Q: The target is a DUF3168 domain-containing protein from Ahrensia: MSAGALQKALFDLLSQDPALTGLLGDERVHDAVPKNRKFPFLVIGDLTANDWSTSDYLGQAFIVTLRVWSSAQGRKEIYDICQRVRTLMKSDIQLPNGSQSHLVMTWPVSERFEREIAARSMRATLRFRILLEPKN

The starting binder is a nanobody, numbered sequentially: EVQLVESGGGLVQPGGSLRLSCVGSGRIVSTYPMGWYRQAPGQEPEFLARILRSGSTRYADSVKGRFTISRDLAKSTVYLQMDYLKPEDTAVYYCNAILPERSKPAWGQGTQVTVSS

A: All structures and binding effects here are computed predictions, not experimental findings.

Q: In the binder, CDR2's Arg58 forms a salt bridge with target Asp92 and rests on His102. In CDR3, Glu101 grazes target Trp107, and Pro105 lies against Trp52 and Tyr57. After R58N/E101Y/P105M, is binding more or less avid?

A: Less avid, the prediction says. Asn58 hydrogen-bonds to target His102 and Tyr101 settles on Trp107, but the salt bridge is gone and Met105 keeps only Tyr57. Those losses may outweigh the gains, so the starting sequence remains the working design.

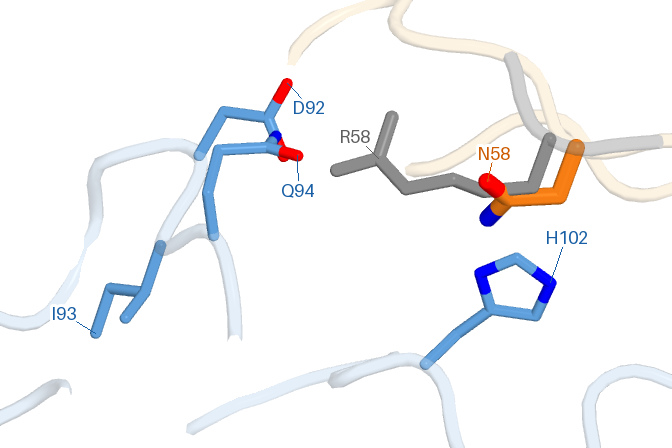
R58N near target Asp92, Gln94 and His102, with the old side chain gray, the new one orange and target residues blue. Here and below, any dashes link polar atoms that lie close in one sampled model; the description keeps to bonds found in a majority of the models.

Q: CDR1's Tyr32 brushes target Met105. CDR3's Ile98 contacts target Trp52, Tyr57, Val104 and Leu131, and Pro105 shares the two aromatics. Does Y32N/I98V/P105G bind more tightly than the working design?

A: No, it is predicted to bind less tightly. Asn32 and Gly105 make no lasting contact, and Val98 reaches only target Val104. The smaller side chains probably leave this hydrophobic patch poorly covered.

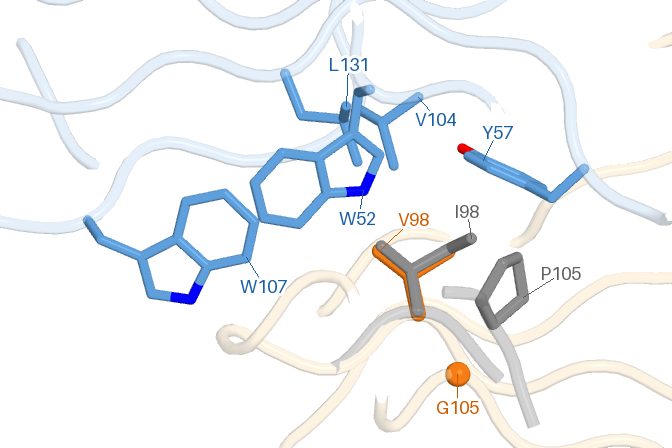
I98V and P105G beside target Trp52, Tyr57, Val104 and Leu131.

Q: CDR2's Leu52 sits on target Val104, and CDR3's Pro100 on target Met105 and Trp107. Is L52R/P100A a poorer binder?

A: Yes, poorer in the model. Arg52 pairs with target Asp92 and hydrogen-bonds to the Leu103 backbone, while Ala100 keeps proline's partners and adds Leu131. However, binder Arg58 loses its own bridge to Asp92. Trading one salt bridge for another may not repay the lost leucine packing or proline rigidity.

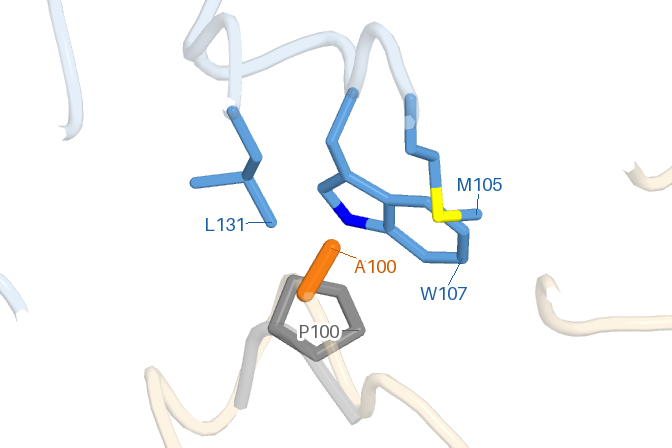
P100A with target Met105, Trp107 and Leu131.

Q: Binder Arg58 still engages target Asp92 and His102, while CDR3's Arg102 only skims target Trp52. With R58K/R102E, should we expect improvement?

A: Yes, improvement is expected, and this becomes the working design. Lys58 retains both partners and adds a hydrogen bond to target Gln94, while framework Tyr37 and Phe47 pick up target Glu133. Glu102 stays marginal. The added contacts may help, though neither swap is isolated.

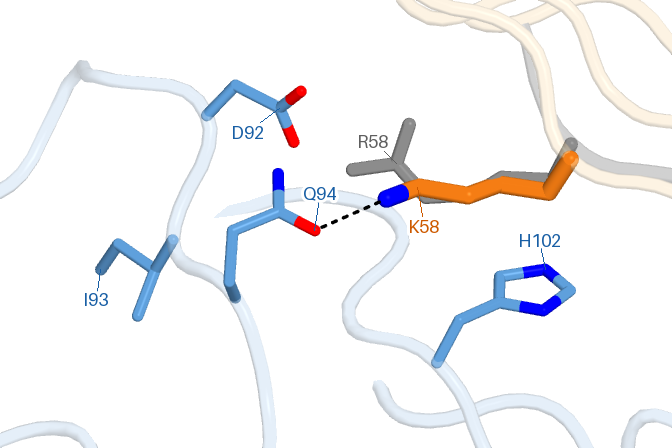
R58K among target Asp92, Gln94 and His102.

Q: Binder Lys58 now touches target Asp92, Gln94 and His102. In CDR3, Ser103 grazes target Trp52, and Lys104 grazes Trp52 and Thr54. Tighter or looser after K58Y/S103R/K104R?

A: Tighter, as modelled, and all three swaps carry forward. Tyr58 lies against target His102 and Glu133, hydrogen-bonding to the latter, and binder Ser54 bonds to Asp92. Arg103 leans on target Trp52 despite the like charge of target Arg129 nearby; Arg104 remains peripheral. This packing may more than replace the lost salt bridge and framework contacts.

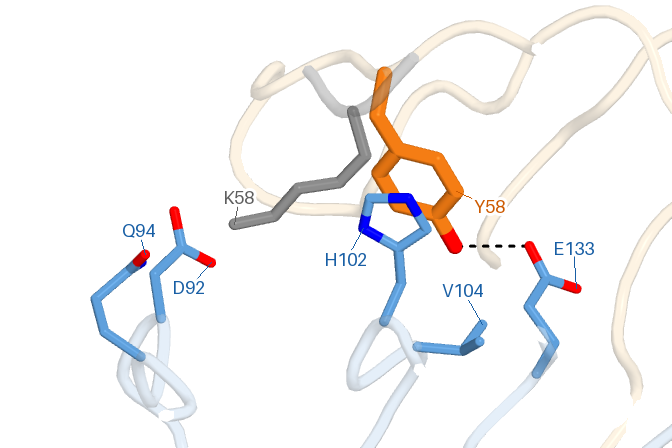
K58Y with target Asp92, Gln94, His102 and Glu133.

Q: Binder Tyr58 spans target His102 and Glu133, and Arg103 lies on target Trp52 near Arg129. After Y58R/R103M, is binding more or less avid?

A: Less avid, by prediction. Arg58 restores the bridge to target Asp92 but gives up Glu133, and binder Ser54 loses its bond to Asp92. Met103 keeps target Trp52 without the charge repulsion, so losing tyrosine seems the likelier cost.

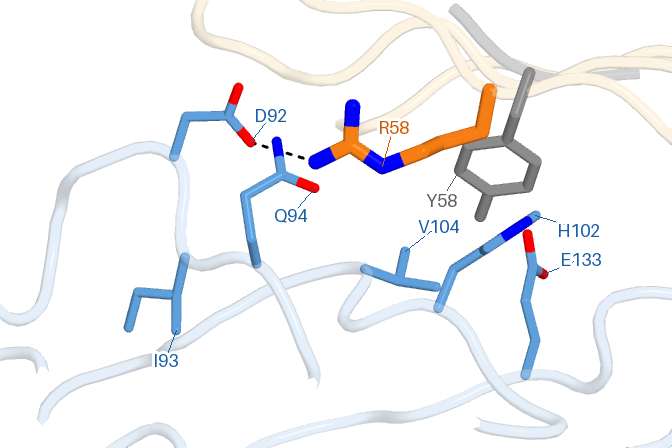
Y58R beside target Asp92, His102 and Glu133.

Q: CDR1's Pro33 nestles against target Val104 and Met105, and Leu52 also touches Val104. Does P33L/L52I bind more tightly than the working design?

A: No, predicted binding is far weaker. The model cannot place this mutant reliably, so there are no contacts to interpret. Both swaps stay hydrophobic, which suggests that shape matters around target Val104.

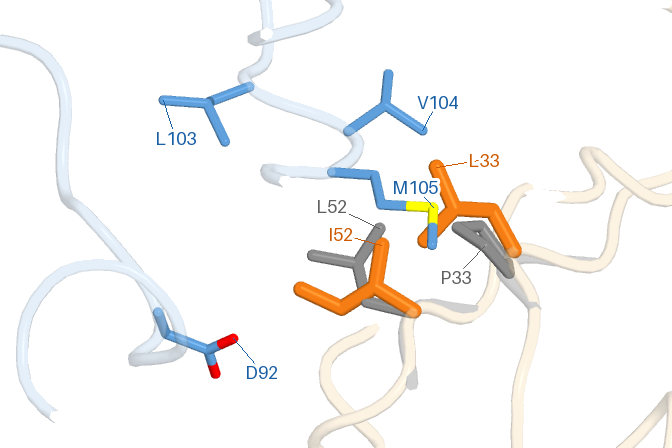
P33L and L52I, overlaid on the earlier design's pose, near target Leu103, Val104 and Met105.

Q: Take binder Pro33 alone, on target Val104 and Met105. Is P33F a poorer binder?

A: Yes, far poorer in the prediction, with no dependable binding arrangement. Phenylalanine may be too bulky here, or CDR1 may need proline's backbone constraint. Either would also fit the Leu33 result.

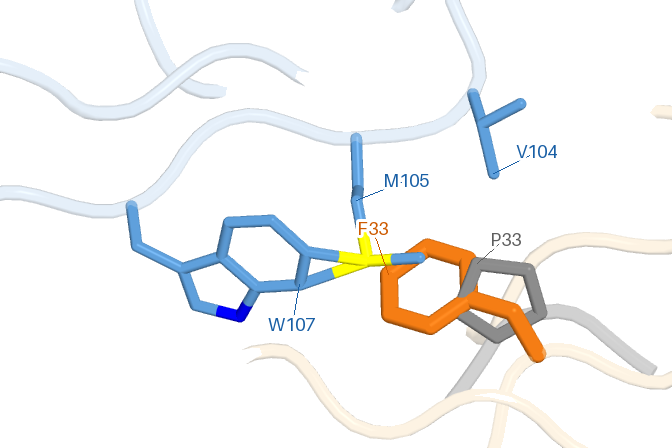
P33F next to target Val104, Met105 and Trp107.

Q: Binder Pro105 rests against target Trp52 and Tyr57. Should we expect P105R to improve binding?

A: No, expect a decline. Arg105 keeps target Tyr57 and gains a salt bridge and a hydrogen bond to Asp56's backbone, but leaves Trp52. The binder's framework Trp107 also loses its packing on Asp56. Mutants carrying methionine or glycine here declined too, so proline may hold CDR3 in a useful shape.

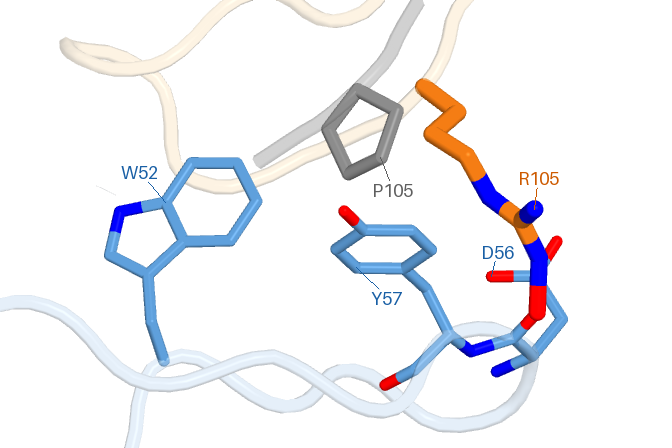
P105R with target Trp52, Asp56 and Tyr57.

Q: Binder Leu52 contacts target Val104, and Arg103 contacts target Trp52. Tighter or looser after L52Y/R103M?

A: Much looser, as computed, and the binder's position is uncertain. Met103 appeared earlier in a well-defined complex, so suspicion falls on Tyr52, whose ring may not fit beside the target strand.

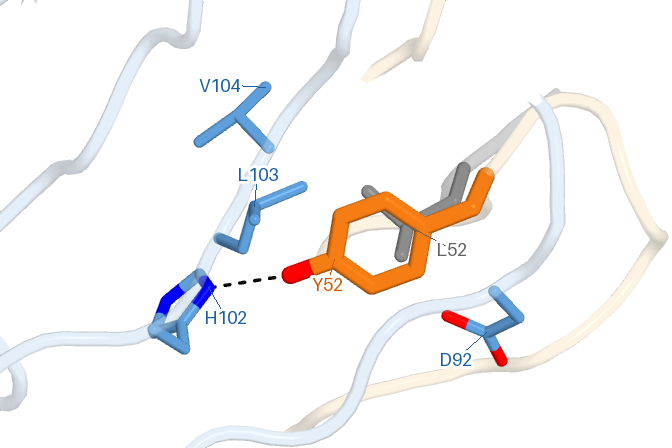
L52Y near target His102, Leu103 and Val104.

Q: Binder Pro100 lies on target Met105 and Trp107. After P100L, is binding more or less avid?

A: Far less avid, the model suggests. Leu100 keeps both partners and adds target Trp52, Arg129 and Leu131, so the contacts do not explain the drop. As with alanine, losing proline's ring may unsettle CDR3.

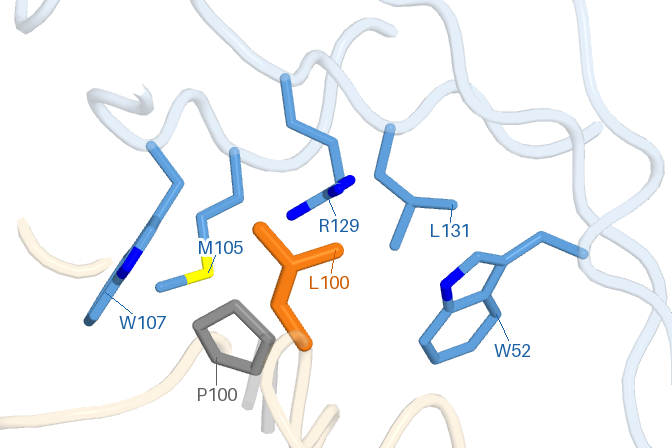
P100L among target Trp52, Met105, Trp107, Arg129 and Leu131.

Q: Binder Pro33 and Leu52 share target Val104, Pro33 also touches Met105, and Tyr58 holds His102 and Glu133. Does P33F/L52Y/Y58K bind more tightly than the working design?

A: No, it is predicted to bind far less tightly, and no trustworthy complex emerges. P33F did that alone, so this says little about the other swaps.

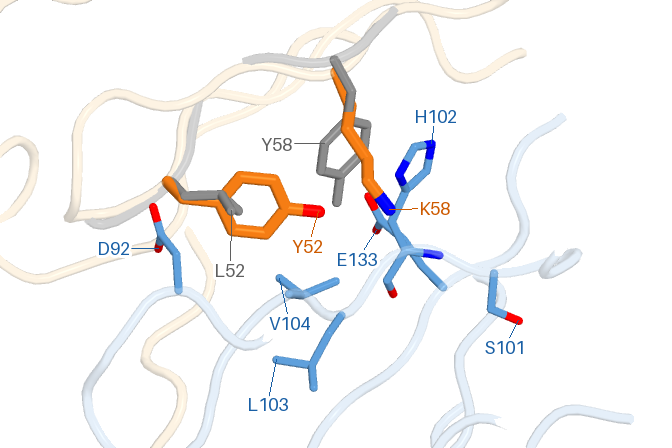
Y58K and L52Y, overlaid on the earlier design's pose, near target Asp92, His102, Val104 and Glu133.

Q: Binder Tyr58 rests on target His102 and Glu133, with a hydrogen bond to the glutamate. Is Y58F a poorer binder?

A: Yes, it is predicted to be poorer. Phe58 keeps target His102 but loses Glu133 entirely. Only the hydroxyl is removed, which points to that hydrogen bond as part of tyrosine's value.

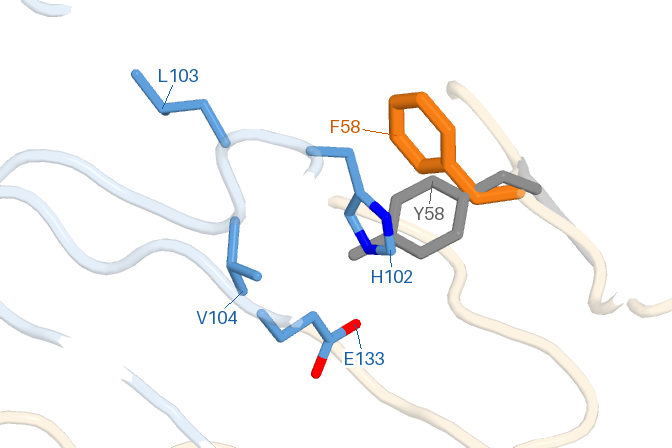
Y58F beside target His102 and Glu133.

Q: CDR2's Ser54 hydrogen-bonds to target Asp92. Should we expect S54L to improve binding?

A: Yes, improvement is expected, and the working design takes this swap. Leu54 lies against target Ser91 and Asp92. The backbones of binder Leu54, Gly55 and Ser56 now hydrogen-bond to Asp92, and Leu52 touches it too. Leucine apparently seats the turn so that its main chain can cradle the carboxylate.

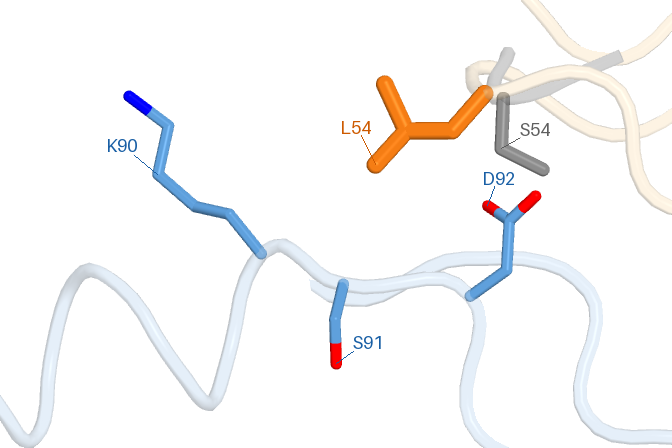
S54L with target Lys90, Ser91 and Asp92.

Q: In CDR2, Leu52 touches target Asp92 and Val104, Arg53 skims Lys90 and Asp92, and Ser56 bonds to Asp92 through side chain and backbone. Tighter or looser after L52Q/R53F/S56Q?

A: Much looser, by prediction. Gln52 hydrogen-bonds to the backbone of target Leu103 and Val104, Phe53 hardly reaches Lys90, and Gln56 merely rests on Asp92. The turn's backbone bonds to Asp92 vanish, as does Leu54's contact with target Ser91. That may contribute, but no single swap can be blamed.

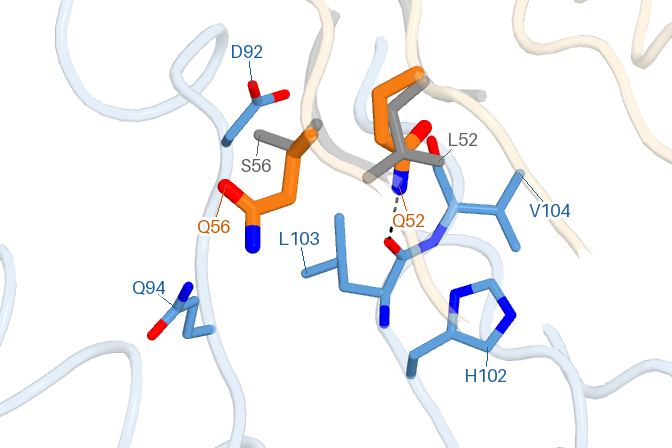
L52Q and S56Q near target Asp92, Leu103 and Val104.

Q: Take only binder Ser56, with its hydrogen bonds to target Asp92. After S56R, is binding more or less avid?

A: Apparently neither; predicted binding is about the same, so serine stays. Arg56 forms a salt bridge with target Asp92 and lies against Gln94, while the turn's backbone bonds disappear. The two ways of holding the aspartate seem roughly equivalent.

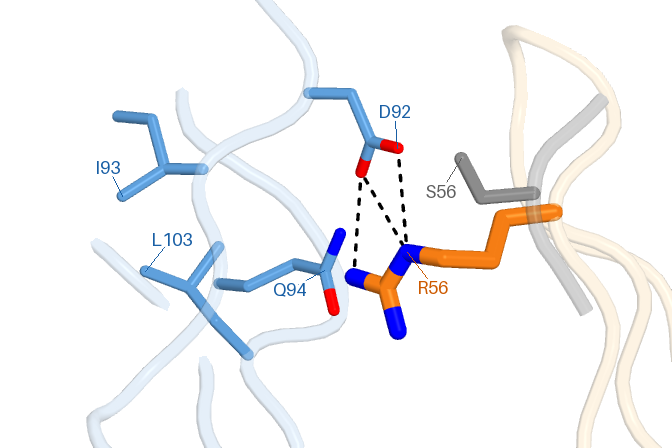
S56R beside target Asp92 and Gln94.

Q: CDR1's Ile28 has no persistent target contact, and Ser56 bonds to target Asp92. Does I28T/S56R bind more tightly than the working design?

A: No, about as tightly in the model, so neither swap is kept. Arg56 makes the same trade as before, and Thr28 stays clear of the target, which probably explains why it adds nothing.

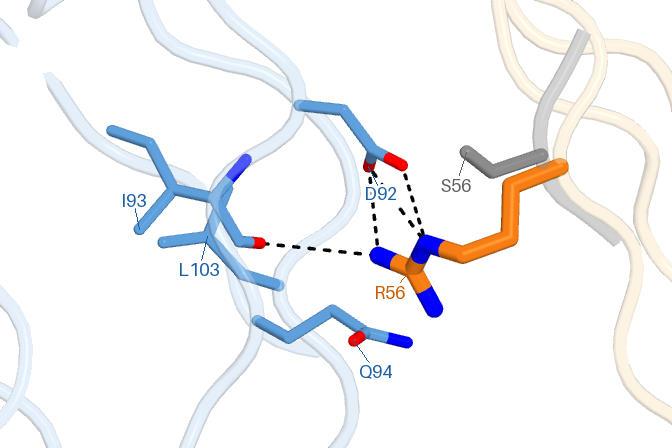
S56R, from the I28T/S56R mutant, with target Asp92 and Gln94.

Q: Which design is best overall?

A: The one carrying S54L/R58Y/R102E/S103R/K104R. It has a confidently modelled interface and is predicted to bind far better than the start: EVQLVESGGGLVQPGGSLRLSCVGSGRIVSTYPMGWYRQAPGQEPEFLARILRLGSTYYADSVKGRFTISRDLAKSTVYLQMDYLKPEDTAVYYCNAILPEERRPAWGQGTQVTVSS

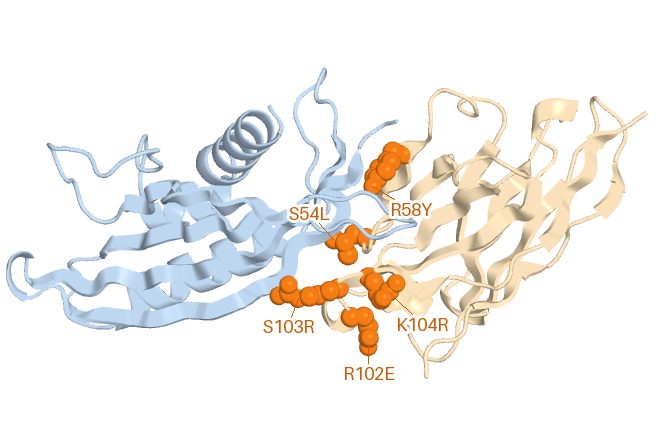
The whole final complex, with the target pale blue, the binder pale orange and side chains that differ from the start as orange spheres.

Q: What does this target want from a binder?

A: The predictions favor compact, nonpolar side chains over the target's hydrophobic strands: Pro33 and Leu52 at target Val104, and Pro100 at Met105 and Trp107. Binder Ile98 and Pro105 cover the aromatic patch of target Trp52 and Tyr57, with Arg103 alongside and framework Trp107 holding target Asp56.

They also favor polar partners for target Glu133 and Asp92. Glu133 takes a salt bridge from binder Arg50 and a hydrogen bond from Tyr58, whose ring rests on target His102. Asp92 suits the CDR2 backbone with leucine at binder position 54, and serine or arginine serves about equally at 56.

They argue against replacing the prolines at binder positions 33, 100 and 105, or removing Tyr58's hydroxyl. Every mutant replacing Leu52 also fared worse, though always with other swaps present. An added salt bridge or wider contact is not enough in these predictions if it disturbs the existing fit.